# Shaping a minibinder for an acyl carrier protein

A methionine sits amid the acidic side chains of this site on the acyl carrier protein from Cyanidiaceae, forming a greasy patch with a leucine and a valine. The starting binder is a helical protein of 68 residues. Every binding outcome here is computed from structures that are themselves predicted, and nothing is measured.

Target: MTLITVARSVARLLRLGKQNSFGFCRRDGVAGSRDWSAEAGSGGSIYLDRNQVLERVLNVVRNFEKVDASKVTPDAHFVKDLALDSLDTVELVMAFEDEFAIEIPDAAAEKILSVADAVEYVANNAHAK

Starting binder: PSRERMRRRVRKLLIFIKRKIRRVPEEVRAVLDERIDRIEYIADENGDYELAYELARVLFRIVEALLQ

Predicted starting complex, target first:
Amino acid sequence: MTLITVARSVARLLRLGKQNSFGFCRRDGVAGSRDWSAEAGSGGSIYLDRNQVLERVLNVVRNFEKVDASKVTPDAHFVKDLALDSLDTVELVMAFEDEFAIEIPDAAAEKILSVADAVEYVANNAHAK
Amino acid sequence: PSRERMRRRVRKLLIFIKRKIRRVPEEVRAVLDERIDRIEYIADENGDYELAYELARVLFRIVEALLQ
């Protein structure tokens, strides 16, 4: 009962936040307000922004079960700084694949040894989302 | 969803294991190949990707120890 009530409350908050006030932008004599046209068309690059990639990589690493989040830095080495073993490193790479919806070849995965390495690979991957 | 994510993770981990066992002596490799086939069966036939993943993690560590 309590868990179901919490779930309903979260769904309600999302709908309320989406529905407040700006749904009234209807101009009968003018083409509708299409905010998407300005933002959606501005990205000419198929590559993700490097700063956004860094932020997402850091979040994935911080949420990894064995990792001390306070030790996670943009330069952190998975083995040397975060005390991860070979299996943990492979599992982190699989988490990056899931986060960015890409497939990282095992040869490339073996070269991803730090946060910086992961950022470099993902930022240069045209398929990363 | 989470089932497809776990399926991909099991398959990926097994690919790494299959590459590593090429460096292991033939007698041991045959046993490891059988274990890999069993993990694949658990994932593909039983749909128990969580168990298959945990077994693959154990097998990975065993292979790593054999190669050191």

Binder helices 1 and 3 cover that patch, target L87, V90 and M94. Each design changes the parent, meaning the best binder so far. Substitutions always belong to the binder, and the residues they contact belong to the target.

## 1. R5Q+F16N+Y53R+E64N

On helix 1, R5 rests against D98, and F16 against V90 and D106. On helix 3, Y53 touches M94 and hydrogen-bonds to E91, while E64 grazes S86. Is this variant a stronger binder?

Prediction: No, it is weaker. The binder shifts, N16 scarcely reaches its partners, and binder L13 leaves target L87. Lost nonpolar packing probably outweighs R53's salt bridges to E65 and E91 and N64's hydrogen bond to S86.

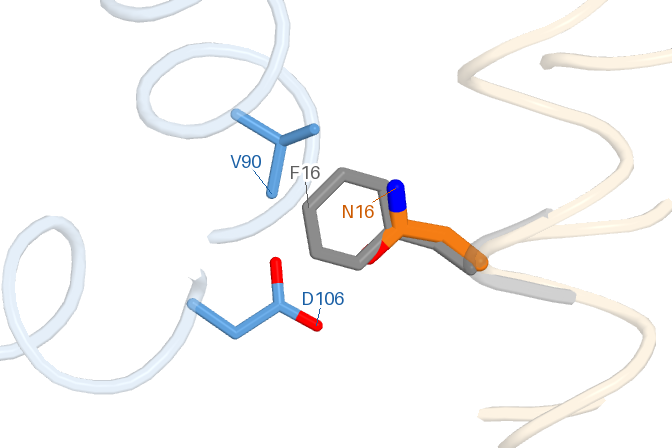
F16N beside target V90 and D106, with the old side chain gray, the new one orange and target residues blue. In every panel, a dashed line is a polar contact in that particular model; the text follows the consensus of the predictions, so the two can differ.

## 2. R9L+K12L+R57K+R61Q

R9 and K12 flank M94 and form salt bridges with D98 and E97, respectively. On helix 3, R57 and R61 flank L87 and pair with E91 and D85. Does this variant bind more tightly or more loosely?

Prediction: Far more loosely. No reliable binding arrangement emerges, plausibly because three positive charges disappear opposite an acidic surface.

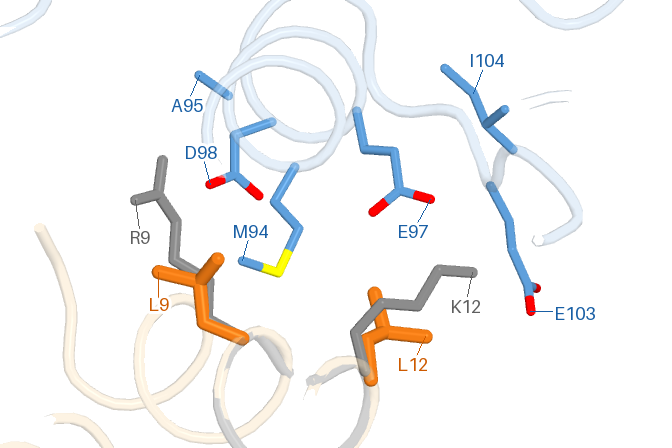
K12L and R9L on the parent's pose, near target M94, E97 and D98.

## 3. R5K+K12E+F16Y+F60K

R5 touches D98, K12 pairs with E97, F16 covers V90, and F60 on helix 3 spans S86, L87 and V90. Is this variant worth pursuing for binding?

Prediction: No, it binds much worse. Its placement is uncertain. E12 likely repels target E97, while K60 would bring charge onto the greasy patch.

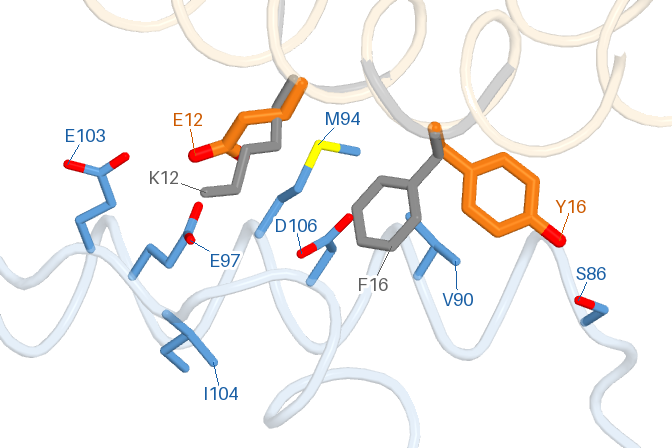
K12E and F16Y on the parent's pose, near target V90, E97 and D106.

## 4. K12L+R19H+R57T

K12 bonds to E97 and the backbone of I104, R19 on helix 1 pairs with D106, and R57 with E91. Does this make a stronger binder?

Prediction: No, a weaker one. L12 meets V90 and M94, H19 hydrogen-bonds to E110, and T57 only brushes L87. Binder R8 and R9 move from target D98 to E97 and E91, which apparently cannot offset the lost salt bridges.

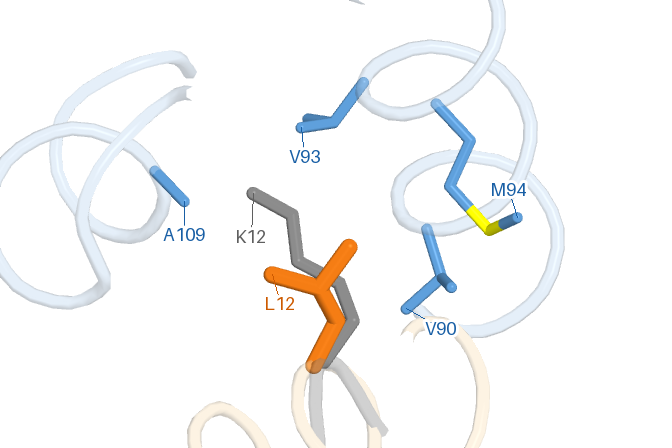
K12L near target V90 and M94, with the parent overlaid on the new pose.

## 5. R8F+K12E+R61M

R8 on helix 1 pairs with D98, K12 with E97, and R61 with D85. Is binding tighter or looser than the parent's?

Prediction: Much looser, with no dependable pose. Removing two positive charges and reversing another probably spoils the match to the target's acids.

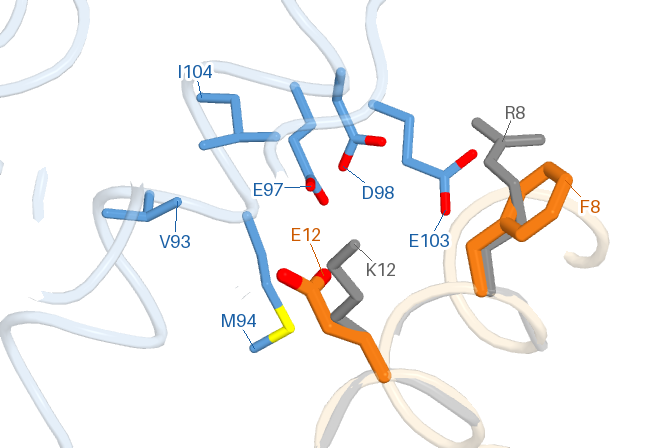
K12E and R8F on the parent's pose, near target M94, E97 and D98.

## 6. R9A+F16L+E64S

R9 contacts M94 and D98, F16 lies against V90 and D106, and E64 skims S86. Are these substitutions worth keeping?

Prediction: No, binding is far worse. The complex cannot be modelled with confidence. Smaller side chains at 9 and 16 may leave target M94 and V90 poorly covered.

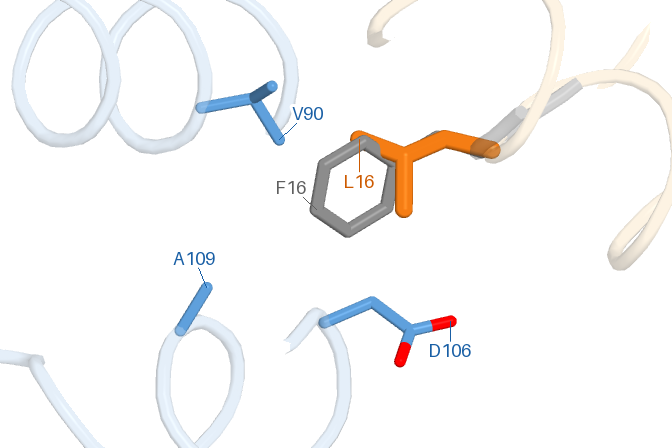
F16L on the parent's pose, near target V90, D106 and A109.

## 7. R19H+F60V+E64D

R19 pairs with D106, F60 covers S86, L87 and V90, and E64 hardly reaches S86. Is this variant stronger?

Prediction: No, it is a weaker binder. V60 retains only L87, H19 grazes E110, and helix 1 loses its hold on target D98 as the binder moves. D64 and K20 hydrogen-bond to target S86, seemingly too little to replace the ring's broad coverage and the lost charge pairs.

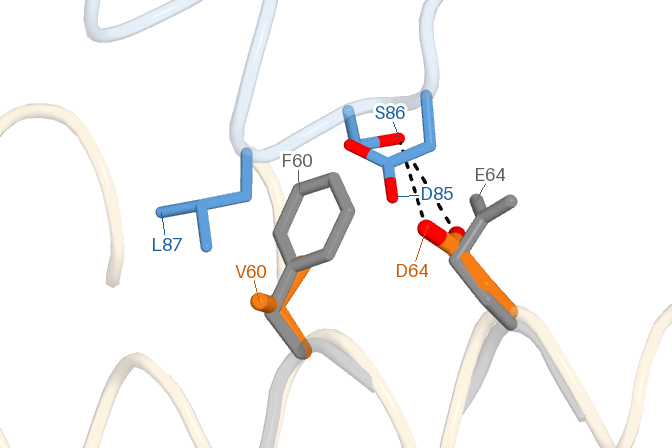
F60V and E64D near target D85, S86 and L87, with the parent overlaid on the new pose.

## 8. F16I+R19K+I62A

F16 touches V90 and D106, R19 pairs with D106, and I62 on helix 3 has no consistent partner. Does this variant hold more tightly or more loosely?

Prediction: More tightly, so it becomes the parent. I16 keeps V90, K19 only brushes D106, and A62 makes no steady contact. Isoleucine seems sufficient against valine, but the contacts do not explain the gain.

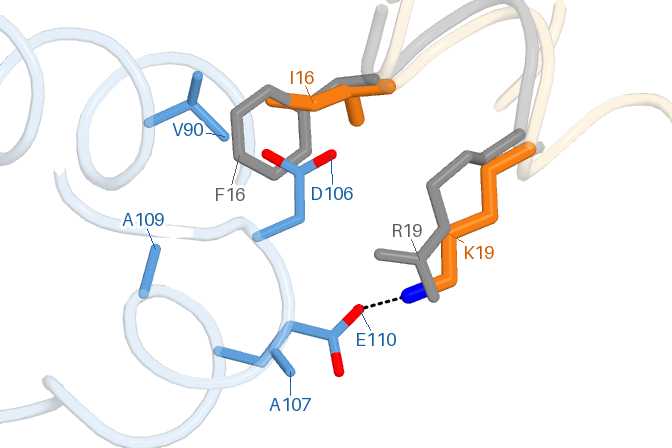
F16I and R19K near target V90, D106 and E110.

## 9. K12F+Y53K+R61K

K12 bonds to E97 and I104, Y53 contacts E91 and M94, and R61 meets D85 and L87, close to the positive K66. Is this design worth pursuing?

Prediction: No, it binds far worse, with no convincing pose. Phenylalanine cannot make K12's polar bonds, a likely cost, though both new lysines may contribute.

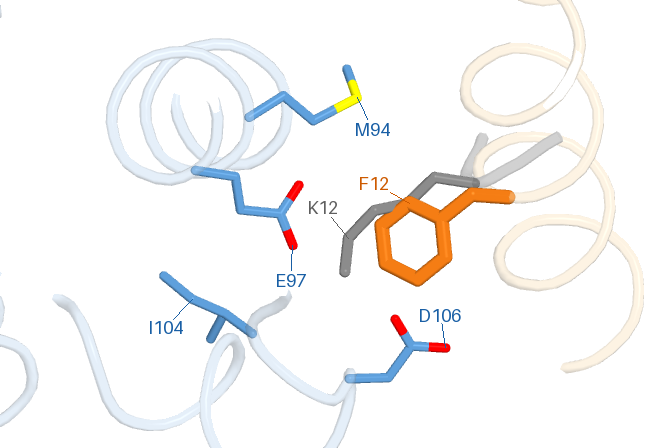
K12F on the parent's pose, near target M94, E97, I104 and D106.

## 10. I16T+K20F+R57K

I16 sits against V90, K20 on helix 1 grazes S86, and R57 contacts L87 and pairs with E91. Is the result a stronger binder?

Prediction: No, a much weaker one. T16 hardly touches V90, F20 finds no steady partner, and K57 keeps L87 but loses E91. Threonine may be too small and polar here, and lysine may lack arginine's reach.

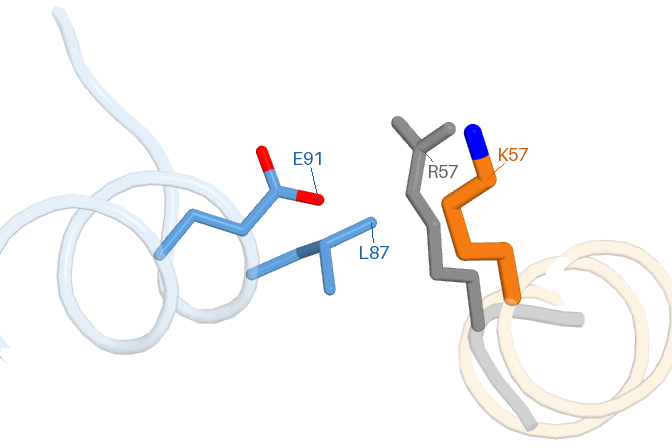
R57K beside target L87 and E91.

## 11. P1S+I15R+N46E

I15 on helix 1 skims D106. Neither P1, in the terminal loop, nor N46, on helix 2, consistently meets the target. Does binding tighten or loosen?

Prediction: It tightens, and all three substitutions carry forward. R15 forms a salt bridge with D106. This is the likeliest cause, since S1 and E46 gain no steady contacts, although it is not tested alone.

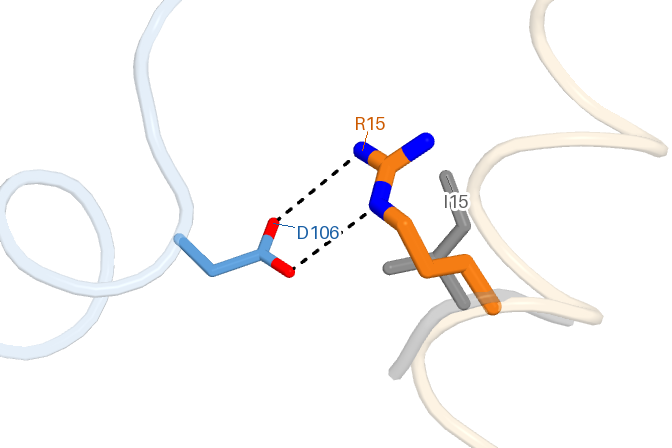
I15R beside target D106.

## 12. Y53F+F60L+R61K+E64Q

Along helix 3, Y53 hydrogen-bonds to E91, F60 covers L87 and V90, R61 pairs with D85, and E64 brushes S86. Is this combination worth taking further?

Prediction: No, it binds much worse and cannot be placed reliably. The changes look conservative, but losing a hydroxyl, an aromatic ring and arginine's branched tip probably weakens several contacts together.

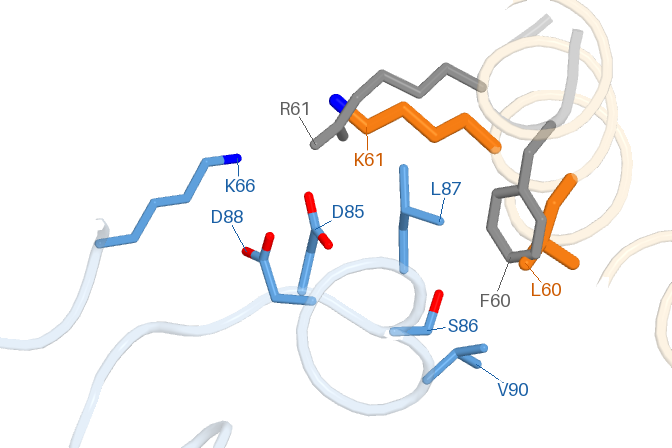
R61K and F60L near target D85, S86, L87 and V90.

## 13. R5G+R8E+R9F

All three arginines contact D98, and R9 also leans on M94. Is this a stronger binder?

Prediction: No, it is far weaker. In a shifted pose, G5 and E8 lack steady contacts, F9 meets L14 and M94, and K12 loses a salt bridge it makes to D106 in the parent. Leaving target D98 without these partners likely costs more than the new packing returns.

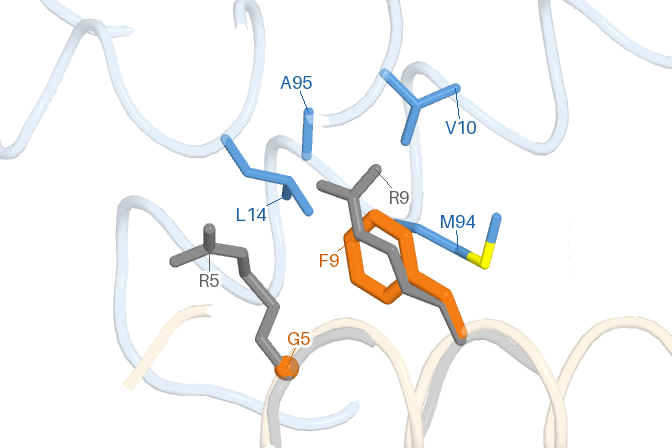
R9F and R5G near target L14 and M94, with the parent overlaid on the new pose.

## 14. I16E+Y53H+R57P+R61I

I16 covers V90, Y53 and R57 hold E91, and R61 pairs with D85. Is the hold tighter or looser?

Prediction: Far looser, with no trustworthy pose. Proline may distort helix 3, two salt-bridging arginines are gone, and E16 would put an acid near target V90 and D106.

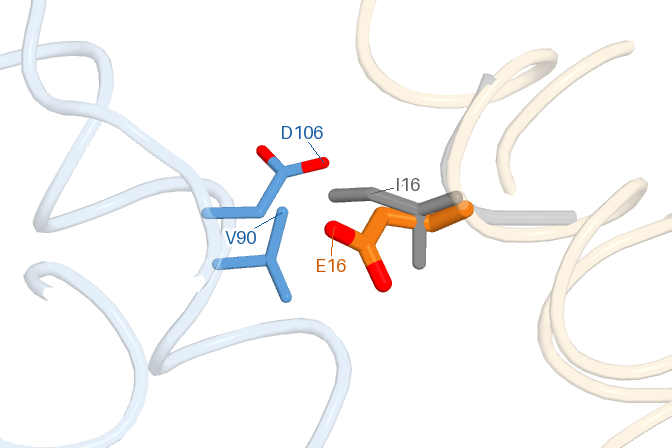
I16E on the parent's pose, beside target V90 and D106.

## 15. R8N+R57E+R61L+E64K

R8, R57 and R61 pair with D98, E91 and D85, respectively, while E64 grazes S86. Does this variant merit pursuing?

Prediction: No, it binds far worse. Its position is unresolved. E57 probably repels target E91, and a peripheral lysine seems unable to replace three arginines.

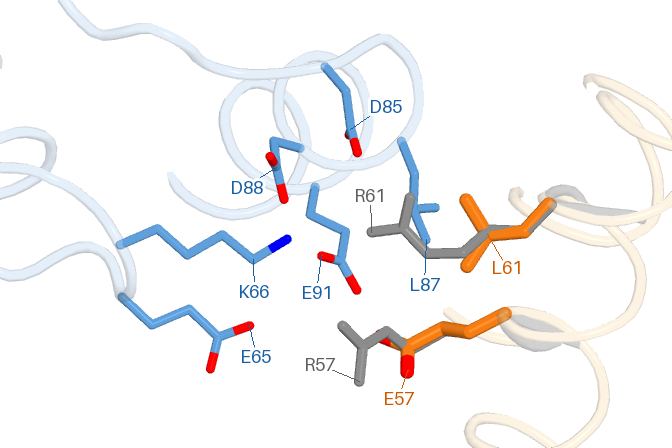
R61L and R57E on the parent's pose, near target D85, L87 and E91.

## 16. R5K+R8A+I16Q+E64F

R5 and R8 contact D98, I16 rests on V90, and E64 lightly touches S86. Is binding stronger?

Prediction: No, much weaker. The binder moves, A8 loses D98, Q16 leaves V90, and K12 loses its bridge to D106. F64 settles against S86 and R61 gains D88, but these gains apparently cannot compensate for the losses along helix 1.

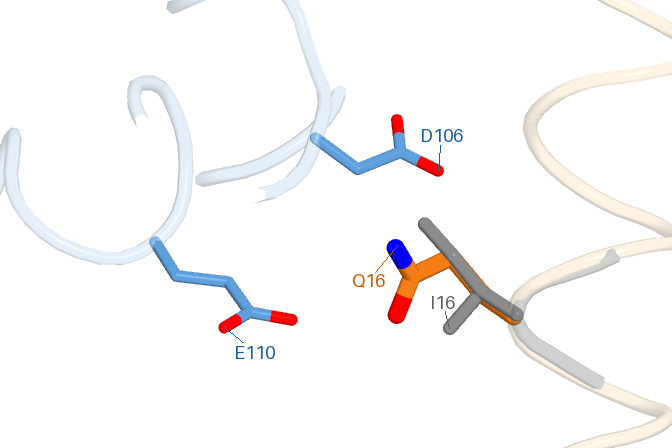
I16Q near target D106 and E110, with the parent overlaid on the new pose.

## 17. R9Y+K12R+V28A+E64D

R9 contacts M94 and D98, and K12 bonds to E97, D106 and I104. V28 on helix 2 has no steady partner, and E64 skims S86. Does this variant bind more tightly or more loosely?

Prediction: More tightly, making it the parent. Y9 lies against M94 and hydrogen-bonds to D98, while R12 keeps lysine's polar bonds. A28 and D64 add no contacts. As the pose adjusts, R61 gains a bridge to D88 and K19 loses one it had formed with D106. Tyrosine may suit this boundary between greasy and acidic surface, though no substitution is isolated.

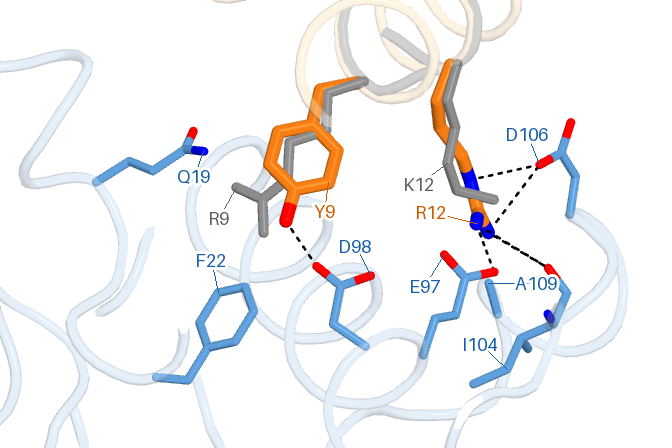
K12R and R9Y near target E97, D98, I104 and D106, with the previous parent overlaid on the new pose.

## 18. R12K+L13I+R15M

R12 bonds to E97, D106 and I104, its neighbor L13 touches L87, and R15 pairs with D106. Is this variant worth pursuing?

Prediction: No, it binds worse. K12 preserves those bonds and I13 reaches L87 and M94, but M15 has no steady contact. Losing R15's salt bridge is a plausible cause, even though K19 regains D106 in the shifted pose.

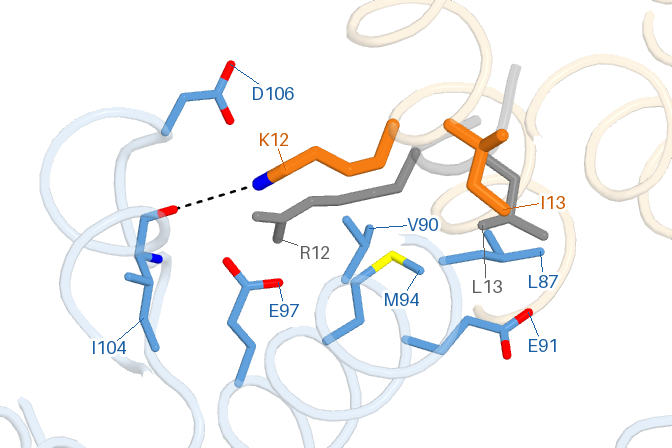
R12K and L13I near target L87, M94, E97 and D106.

## What this target wants from a binder

Design 17 is the best overall and is predicted to bind far better than the start. It combines the substitutions of designs 8, 11 and 17.

Final binder: SSRERMRRYVRRLLRIIKKKIRRVPEEARAVLDERIDRIEYIADEEGDYELAYELARVLFRAVDALLQ

Its interface is modelled with confidence. Binder K19 pairs with target E110, and binder R35, L55, V58 and A62 meet the target helix bearing L3, I4 and A7.

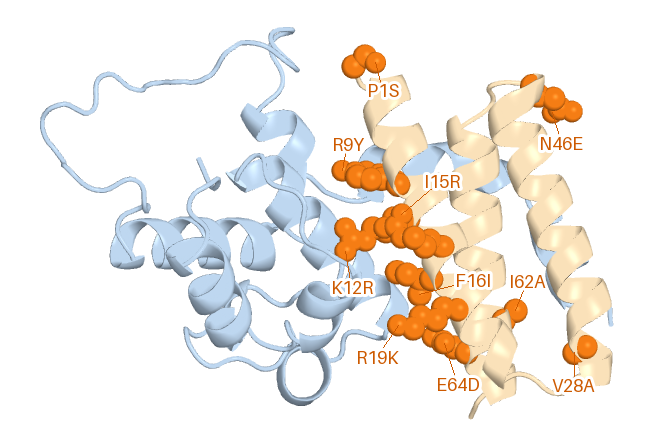
The final complex, with the target pale blue, the binder pale orange and side chains that differ from the start as orange spheres.

The predictions favor a nonpolar center bordered by positive charge. In the center, they favor binder L13 against target L87, isoleucine at 16 against V90, and phenylalanine at 60 across both. Tyrosines at 9 and 53 offer hydrogen bonds to target D98 and E91, with Y9 also covering M94.

Around the border, they favor arginines: binder 8 for target D98, 12 for E97, D106 and the I104 backbone, 15 for D106, 57 for E91, and 61 for D85 and D88.

They disfavor acids at binder 8, 12 or 57, uncharged residues at 12, and polar residues at 16. Every design replacing Y53, R57, F60 or R61 is predicted to bind worse, even with similar side chains. Because substitutions always come in groups, each of these preferences remains an inference.